User: The target is a TF-B3 domain-containing protein from Saliceae: MEQVHLFTKKLKPTHISNALSVTTHALEAFPIPEGAHMMNFEAADATDNAWRFCLSTRLTGAYPKPVLLRSSWHRFVEQKGLAPEDRVVFFMERDGANDMIRVVLYYKD

The starting antibody Fv is: VH: QVQLVQSGAEVKKPGASVKVSCKGSGYKFKSSFMHWVRQAPGQRLEWIGEISPSQGQTKYNQKFKGRVTLTVDISASTAYMELSSLRSEDTAVYYCARFSLMFSNHIWGQGTLVTVSS VL: DVVMTQSPLSLPVTPGEPASISCRSSQSLSLSDLGYNLNWYLQKPGQSPQLLIYGASLRASGVPDRFSGSGSGTDFTLKISRVEAEDVGVYYCMQTLEIPYTFGQGTKVEIK

A model of the two together, with the target as the first chain:
Amino acid sequence: MEQVHLFTKKLKPTHISNALSVTTHALEAFPIPEGAHMMNFEAADATDNAWRFCLSTRLTGAYPKPVLLRSSWHRFVEQKGLAPEDRVVFFMERDGANDMIRVVLYYKD
Amino acid sequence: QVQLVQSGAEVKKPGASVKVSCKGSGYKFKSSFMHWVRQAPGQRLEWIGEISPSQGQTKYNQKFKGRVTLTVDISASTAYMELSSLRSEDTAVYYCARFSLMFSNHIWGQGTLVTVSS
Amino acid sequence: DVVMTQSPLSLPVTPGEPASISCRSSQSLSLSDLGYNLNWYLQKPGQSPQLLIYGASLRASGVPDRFSGSGSGTDFTLKISRVEAEDVGVYYCMQTLEIPYTFGQGTKVEIK
């Protein structure tokens, strides 16, 4: 198994209370179907626990800002006790045949 | 190799319960949701529900609510589906399945035939 | 519940010729904030279903390029550019927009 870095976030107060902004560059790795602006995906944390997040690329305003929606992201924040200045890191995991097979995430307080 | 191996066929009388097991191997069992789907003879596939092994969260097709219970034994890498108050209409092949919402690494168990007859 | 309707329900084909299977949903699969939510499966005789297409148009790993998916909103299509004998079985579309996840009736493809 090989892990490919997607993005790292140092959490701000808005990330704790609301949605998690995702970098536009990292968005390119998500296979969002044409015409879609939201995607549910599953991620495994460092202890292999499964989480379901909803990525939104809504076209509100001049430049959409991709986020993990609060309803899915906030459950992770609460259960892990995340706070401002904590870091989260997302990776995609690939098998030996170069196929991406899951998303993994780590956090560090 | 990723596999889902299910328990063997069952014959039950109306009003009884059945518990089907599904053992996963070749992947990290608790890091994926487990789904259950059934197929009655000549009928379409029908989703029963899902369970998050790590969170214990379940979602059920309302058609089966009150009669179906999904559980997991993480240490045995095994999911269970229990269906109670069986009727003849519950005669079907029952599948466990690991679906991915984002990737193509889906896997289905071999199916378990449950026959409900008097 | 979202109702998925497939047509045709039976599709006899000649090997080497194209085939097309339609799937229609009772509500748009792209109006939801949950994204594009349609999969295609093939159940070969005596086997469990296997994934062909996910996200309406993305081919699963190891699936030959003669299979393609397209469509949006309520109307989706699976195409086989040149049918082979190994393609026989029942094809199902499945929506994952909302629970309960639902399948079409199935399209039985067989060699005539």
């Amino acid at each position: 198994m090989e892990q490919v870095h997607l993005f790292t976030k140092k959490l701000k107060p808005t990330h704790i209370s609301n949605a998690l902004s995702v970098t536009t560059h990292a968005l390119e790795a998500f296979p969002i179907p044409e015409g879609a602006h939201m995607m549910n995906f599953e991620a495994a944390d460092a202890t292999d626990n499964a989480w379901r997040f909803c990525l939104s690329t809504r076209l509100t305003g001049a430049y959409p800002k991709p986020v993990l929606l609060r309803s899915s992201w906030h459950r992770f924040v609460e259960q892990k006790g995340l706070a401002p200045e904590d870091r989260v890191v997302f990776f995609m995991e690939r098998d030996g045949a170069n196929d991406m097979i899951r998303v993994v995430l780590y956090y560090k307080d | 190799q990723v596999q889902l191996v299910q328990s063997g066929a069952e014959v039950k009388k109306p009003g009884a319960s059945v518990k089907v097991s599904c053992k996963g191997s070749g992947y990290k069992f608790k890091s994926s949701f487990m789904h259950w789907v059934r197929q009655a003879p000549g009928q379409r596939l029908e989703w029963i529900g899902e369970i998050s092994p790590s969170q214990g969260q379940t979602k059920y097709n309302q058609k089966f609510k009150g009669r179906v219970t999904l559980t997991v034994d993480i240490s045995a890498s095994t999911a269970y589906m229990e269906l109670s108050s069986l009727r003849s209409e519950d005669t079907a092949v029952y599948y466990c399945a690991r679906f991915s919402l984002m990737f193509s690494n889906h896997i289905w168990g071999q199916g378990t035939l449950v026959t409900v007859s008097s | 519940d979202v109702v998925m309707t497939q047509s045709p329900l039976s599709l006899p084909v000649t090997p080497g010729e194209p085939a097309s299977i339609s799937c229609r949903s009772s509500q748009s699969l792209s109006l939801s904030d949950l994204g594009y939510n349609l999969n295609w499966y093939l159940q070969k005789p005596g086997q469990s279903p296997q994934l062909l297409i996910y996200g309406a148009s993305l081919r699963a790993s190891g699936v030959p390029d003669r299979f393609s998916g397209s469509g949006s909103g309520t109307d989706f299509t699976l195409k086989i550019s040149r049918v082979e004998a190994e393609d026989v079985g029942v094809y199902y579309c499945m929506q994952t927009l909302e629970i309960p996840y639902t399948f079409g009736q199935g399209t039985k493809v067989e060699i005539k």

Where do they meet?

Model: The heavy chain covers target strands bearing Glu42, Asp48, Ala50 and Arg52, and its CDR-H3 reaches a hydrophobic patch around target Met92 and Ile101. The light chain's CDR-L1 lies by target Pro33 and Met38. Numbering is sequential along each chain. All structures and binding changes here come from a computational model's assessment of predicted interfaces, not from measurement. Each candidate is compared with the reference, the best design so far.

User: What does glutamate in place of heavy Phe103 do?

Model: It is a predicted loss. The CDR-H3 ring rests against target Met92 and the stretch from Met100 to Val103, and the candidate has no reliable pose. A charge probably suits this largely nonpolar patch poorly.

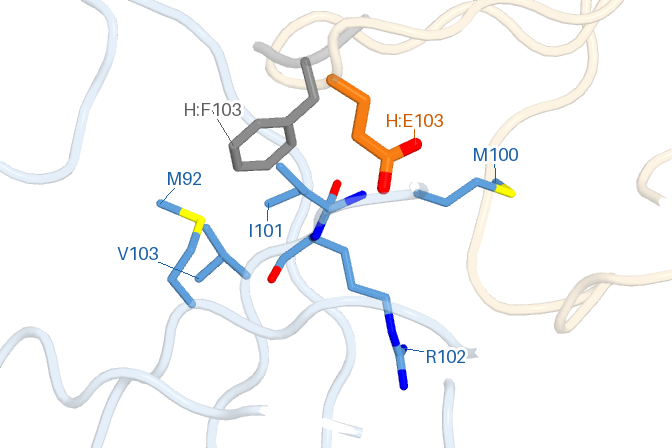
Glutamate in place of heavy Phe103 near target Met92 and Ile101, with the old side chain gray, the new one orange and target residues blue. Only one of the repeated predictions is pictured each time, with dashes for its possible hydrogen bonds; the text follows the consensus of the predictions, so the two can differ.

User: And asparagine in place of heavy Lys28?

Model: Predicted binding is about the same, so the reference stays. In CDR-H1, a salt bridge to target Asp48 becomes a hydrogen bond, and a positive charge near target Arg102 disappears. Heavy Arg98 also gains a hydrogen bond to target Asn98. These changes may cancel out.

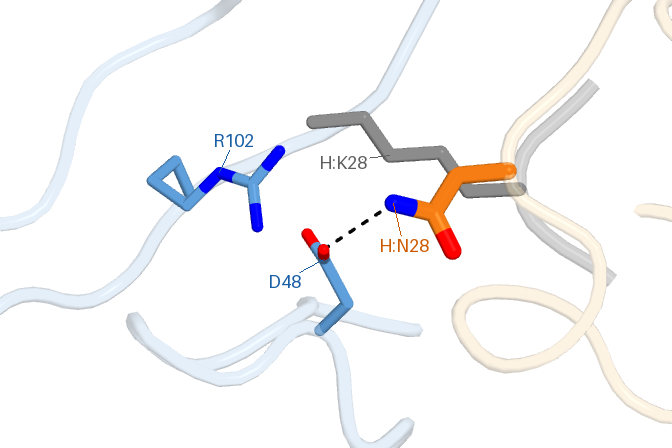
Asparagine in place of heavy Lys28, with target Asp48 and Arg102.

User: What about valine in place of heavy Phe33, with asparagine in place of light Tyr36?

Model: The pair is computed to be strongly unfavorable. Heavy Phe33 lies against target Glu42, Ala50 and Arg52, and light Tyr36 against target Pro33. With both rings gone, the antibody cannot be placed with confidence, and neither mutation can be blamed alone.

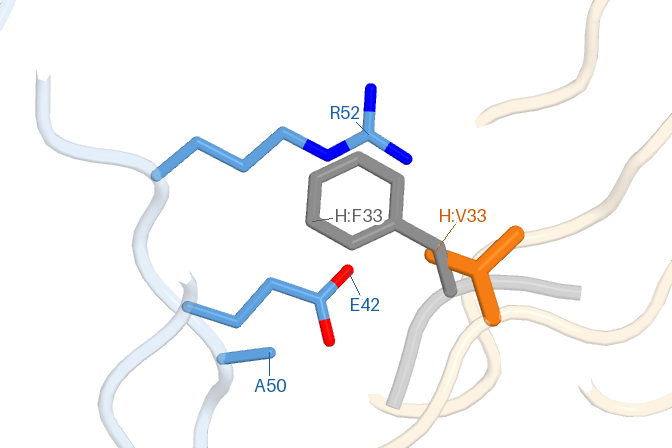
Valine in place of heavy Phe33, with target Glu42, Ala50 and Arg52.

User: Arginine in place of heavy Phe99, plus phenylalanine in place of heavy Leu101?

Model: This candidate is predicted to bind far more weakly. In the reference's CDR-H3, Phe99 only grazes target Glu42, while heavy Leu101 fits against target Asn40, Glu42 and Arg52. No dependable pose emerges, and either the new charge or the added bulk could be responsible.

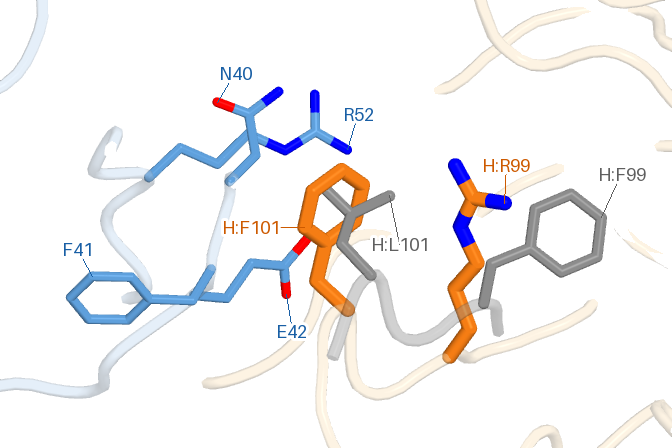
Arginine in place of heavy Phe99 and phenylalanine in place of heavy Leu101, with target Asn40, Glu42 and Arg52.

User: How about lysine in place of heavy Phe103 and valine in place of light Leu34?

Model: Together they are expected to reduce affinity. Light Leu34 only skims the target around Met38, whereas heavy Phe103 covers the hydrophobic patch. The new contacts are uncertain. As with glutamate, a charge on that patch is a plausible cause, though valine may contribute.

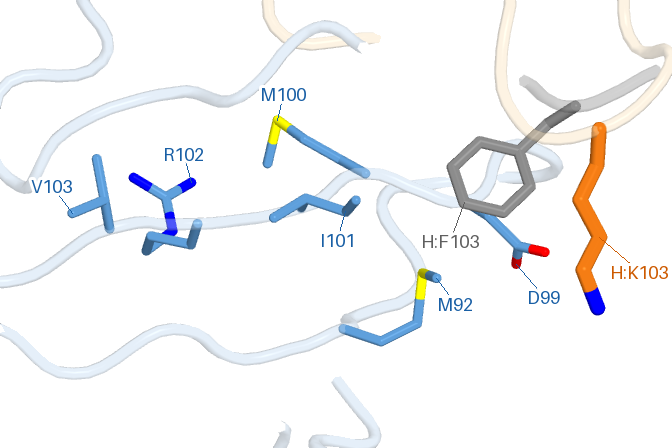
Lysine in place of heavy Phe103, with target Met92, Met100 and Ile101.

User: Phenylalanine in place of heavy Ser100?

Model: That is computed to be unfavorable. This CDR-H3 serine hardly reaches target Glu42, and the candidate has no clear pose. A large ring may crowd the loop, but the contacts do not establish that.

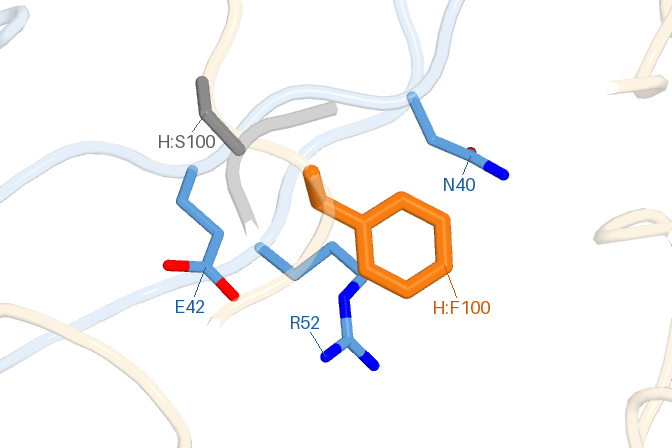
Phenylalanine in place of heavy Ser100, with target Asn40, Glu42 and Arg52.

User: What happens with arginine in place of heavy Glu50?

Model: A large predicted loss follows. The CDR-H2 glutamate forms a salt bridge with target Arg52. Reversing its charge would bring two arginines together, which probably explains why no convincing complex is found.

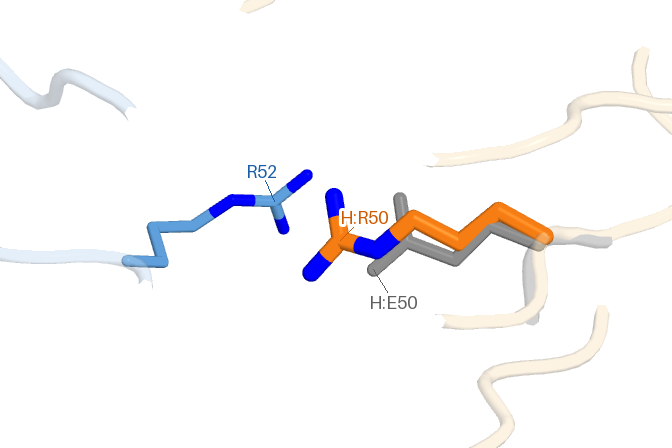
Arginine in place of heavy Glu50, laid onto the reference pose beside target Arg52.

User: And lysine in place of heavy Phe33?

Model: It is expected to reduce affinity sharply. The CDR-H1 ring offers a flat face to target Glu42, Ala50 and Arg52. The new pose is unresolved, but lysine likely packs less well and may repel that arginine.

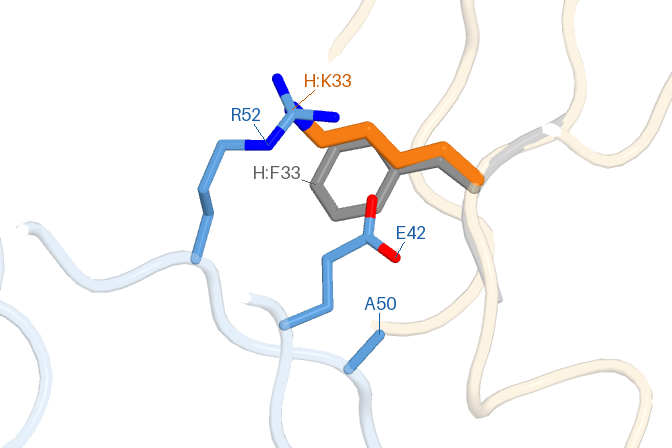
Lysine in place of heavy Phe33, laid onto the reference pose with target Glu42, Ala50 and Arg52.

User: Glycine in place of light Asp33?

Model: This candidate is predicted to bind more tightly and becomes the reference. Aspartate touches target Met38 and forms a salt bridge with target Arg58. Glycine instead makes backbone-to-backbone hydrogen bonds with target His37 and Met38. Heavy Arg98 gains a hydrogen bond to target Asn98, while heavy Leu101 leaves target Arg52. Glycine's flexibility may let CDR-L1 pair with the target's backbone, outweighing the lost bridge.

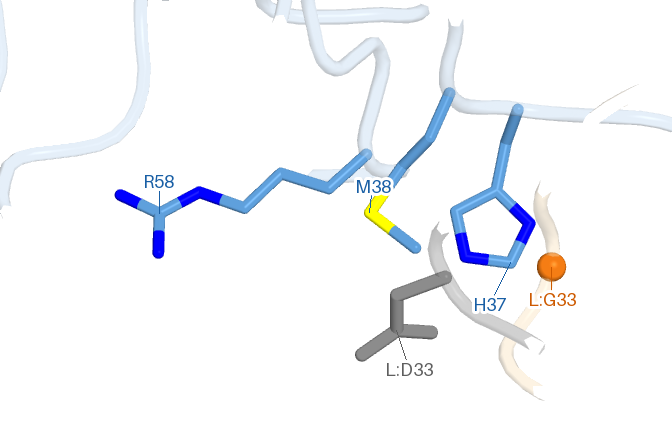
Glycine in place of light Asp33, with target His37, Met38 and Arg58.

User: What about tyrosine in place of heavy Arg98?

Model: The mutation is computed to be unfavorable. Arginine, at the base of CDR-H3, hydrogen-bonds to target Asn98, while tyrosine finds no lasting partner. Heavy Leu101 also shifts from target Asn40 to Arg52. The missing hydrogen bond is a likely cost.

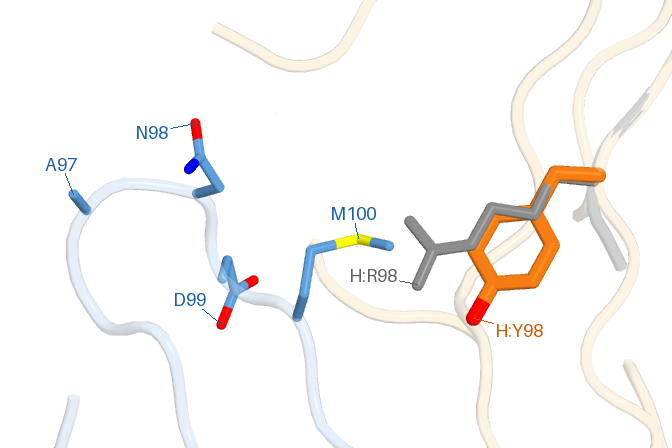
Tyrosine in place of heavy Arg98, with target Ala97, Asn98 and Asp99.

User: Threonine in place of heavy Lys28, together with glycine in place of light Leu34?

Model: The pair is computed to be neutral and is not kept. Threonine still touches target Asp48, without the salt bridge, and glycine gives up leucine's contact with target Met38. Heavy Met102 loses target Met39, but heavy Gln55 and Leu101 pick up target Trp51 and Arg52 respectively, perhaps compensating.

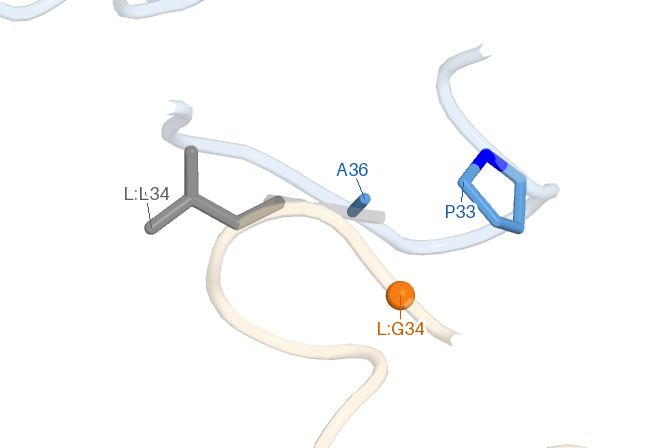
Glycine in place of light Leu34, with the old binder laid onto the new pose near target Pro33 and Ala36.

User: Lysine in place of heavy Phe99?

Model: Much weaker binding is predicted. The ring's marginal contact with target Glu42 cannot explain this, and the candidate lacks a trustworthy pose. Phenylalanine may support the shape of CDR-H3 from within the antibody.

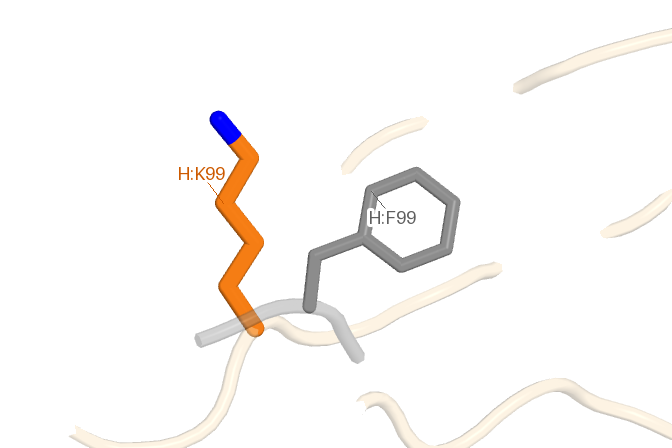
Lysine in place of heavy Phe99, with no target residue close enough to draw.

User: And arginine in place of heavy Phe99, with alanine in place of light Gly33?

Model: That is a large predicted loss, with no settled pose. Alanine could disturb glycine's backbone bonds to target His37 and Met38. However, the lysine result suggests that a positive charge at heavy position 99 could account for the loss by itself.

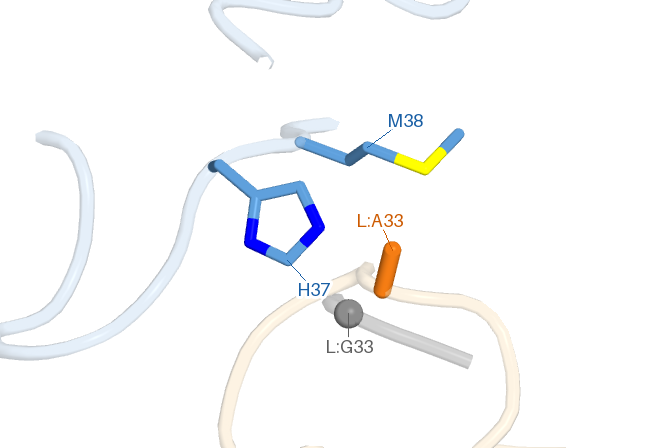
Alanine in place of light Gly33, with target His37 and Met38.

User: How does aspartate in place of heavy Asn105 fare?

Model: It is expected to reduce affinity. This CDR-H3 asparagine sits against target Asn98 and Asp99 and hydrogen-bonds to the latter's backbone. Aspartate moves to target Met100 and the backbone of Ile101, while heavy Leu101 regains target Arg52. The new side chain cannot donate a hydrogen bond and may be repelled by target Asp99.

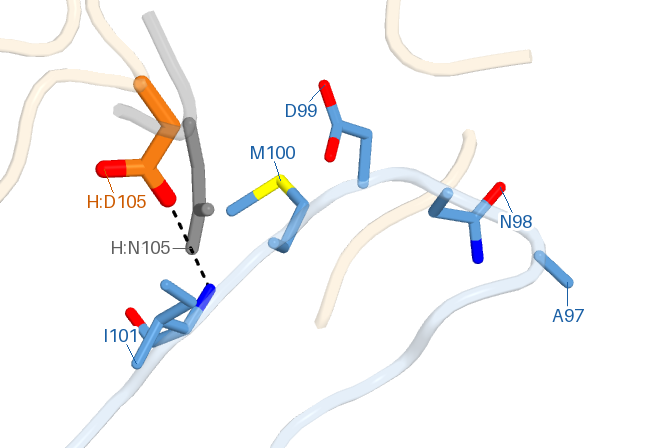
Aspartate in place of heavy Asn105, with target Ala97 through Ile101.

User: And tyrosine in place of heavy Asn105?

Model: This one is computed to be strongly unfavorable. Tyrosine merely brushes target Ala97 and Asn98, the bond to target Asp99 is gone, and heavy Leu101 loses target Glu42. Both replacements suggest that a compact, neutral amide suits this target loop.

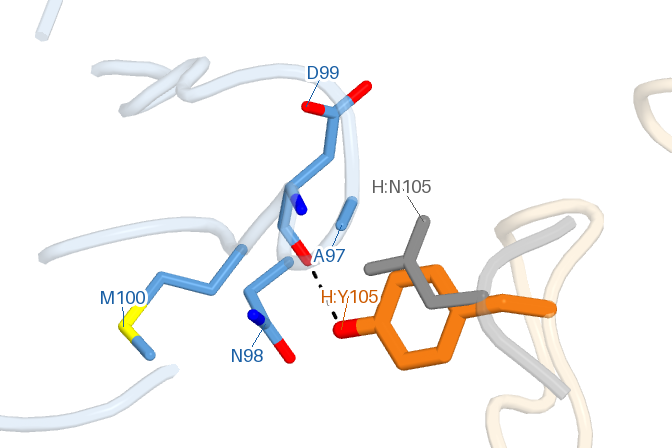
Tyrosine in place of heavy Asn105, with target Ala97, Asn98 and Asp99.

User: Asparagine in place of heavy Ser52?

Model: It brings a large predicted gain and joins light Gly33 in the new reference. The CDR-H2 serine has no consistent target contact, whereas asparagine touches target Ala50 and hydrogen-bonds to its backbone. Heavy Gln55 also meets target Trp51, and heavy Leu101 regains target Arg52. The longer side chain apparently spans a gap that serine cannot.

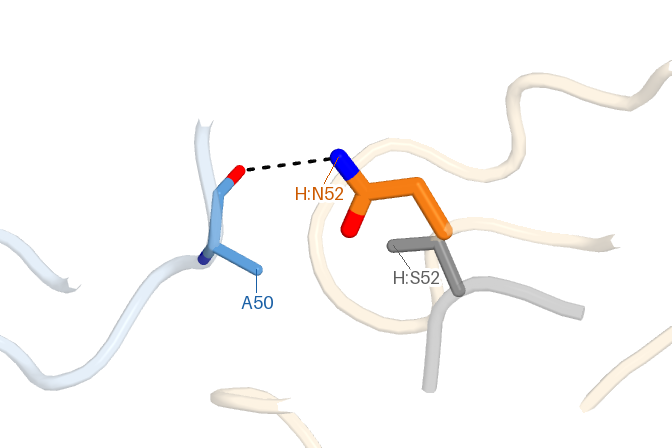
Asparagine in place of heavy Ser52, with target Ala50.

User: What about asparagine in place of heavy Phe99?

Model: The candidate is predicted to bind more weakly. Both residues scarcely reach target Glu42, but heavy Asn52 loses its packing against target Ala50. Since a neutral replacement also costs something, the ring itself probably matters to the antibody's shape.

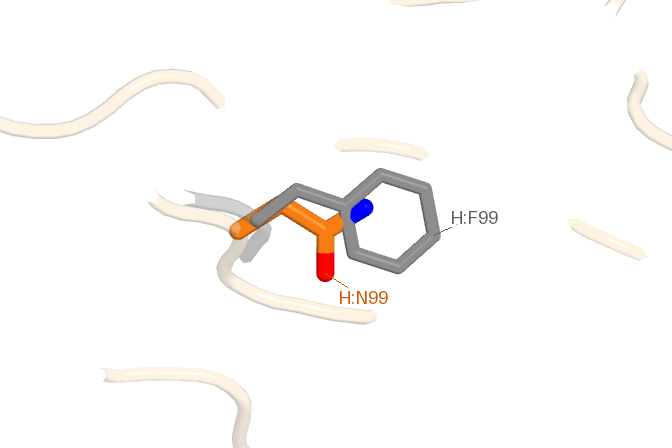
Asparagine in place of heavy Phe99, with no target residue near enough to show.

User: Tryptophan in place of heavy Tyr27, with leucine in place of light Tyr36?

Model: The pair is expected to enhance affinity, and both mutations are kept. Their own contacts do not explain why: tryptophan grazes target Asn98 and leucine rests on target Pro33 and Met39, just as the tyrosines do. Nearby, the backbone of heavy Gly26 gains a hydrogen bond to target Asn98, and heavy Ser31 trades one hydrogen bond to target Asp48 for packing. Heavy Lys28 loses both its salt bridge to target Asp48 and its closeness to target Arg102. CDR-H1 may be resettling, but neither mutation can be credited alone.

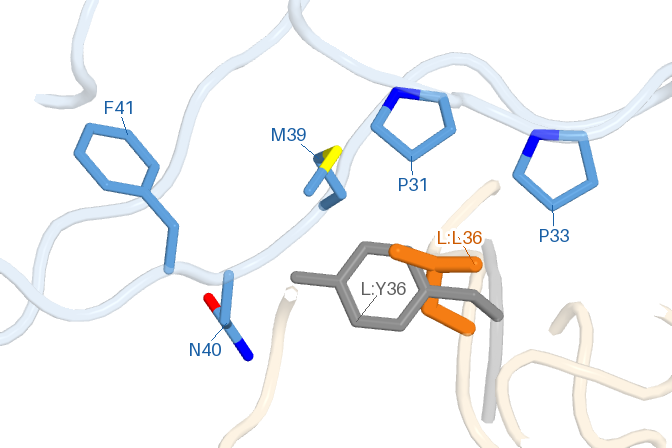
Leucine in place of light Tyr36, with target Pro31, Pro33 and Met39.

User: Which design is best overall?

Model: That last candidate, which is predicted to bind far more tightly than the start, with a confidently modelled interface. It carries heavy Trp27 and Asn52 and light Gly33 and Leu36: VH: QVQLVQSGAEVKKPGASVKVSCKGSGWKFKSSFMHWVRQAPGQRLEWIGEINPSQGQTKYNQKFKGRVTLTVDISASTAYMELSSLRSEDTAVYYCARFSLMFSNHIWGQGTLVTVSS VL: DVVMTQSPLSLPVTPGEPASISCRSSQSLSLSGLGLNLNWYLQKPGQSPQLLIYGASLRASGVPDRFSGSGSGTDFTLKISRVEAEDVGVYYCMQTLEIPYTFGQGTKVEIK

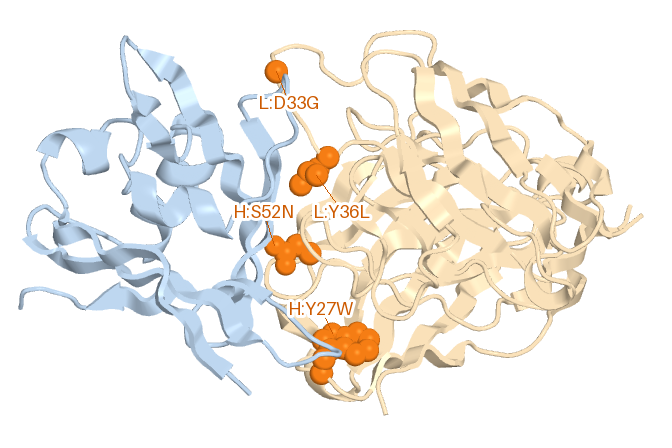
The whole final complex, with the target pale blue, the binder pale orange and side chains that differ from the start as orange spheres.

User: So what does this target want from a binder?

Model: The predictions favor nonpolar packing surrounded by hydrogen bonds to the target's backbone. Heavy Phe33 and Leu101 cover target Glu42 and Arg52, heavy Met102 and Phe103 meet the hydrophobic surface around target Phe41, Met92 and Ile101, and light Leu36 lies on target Pro33. For the backbone bonds, they favor asparagine at heavy 52 and 105 and glycine at light 33. They also favor keeping heavy Glu50 opposite target Arg52, heavy Arg98 beside target Asn98, and heavy Phe99 despite its minimal contact. Heavy position 28 appears tolerant of smaller polar residues.

They disfavor positive charge at heavy 33 or 50, charge at heavy 103, polar or charged replacements at heavy 99, a bulky ring at heavy 100, and either an acid or a bulky ring at heavy 105.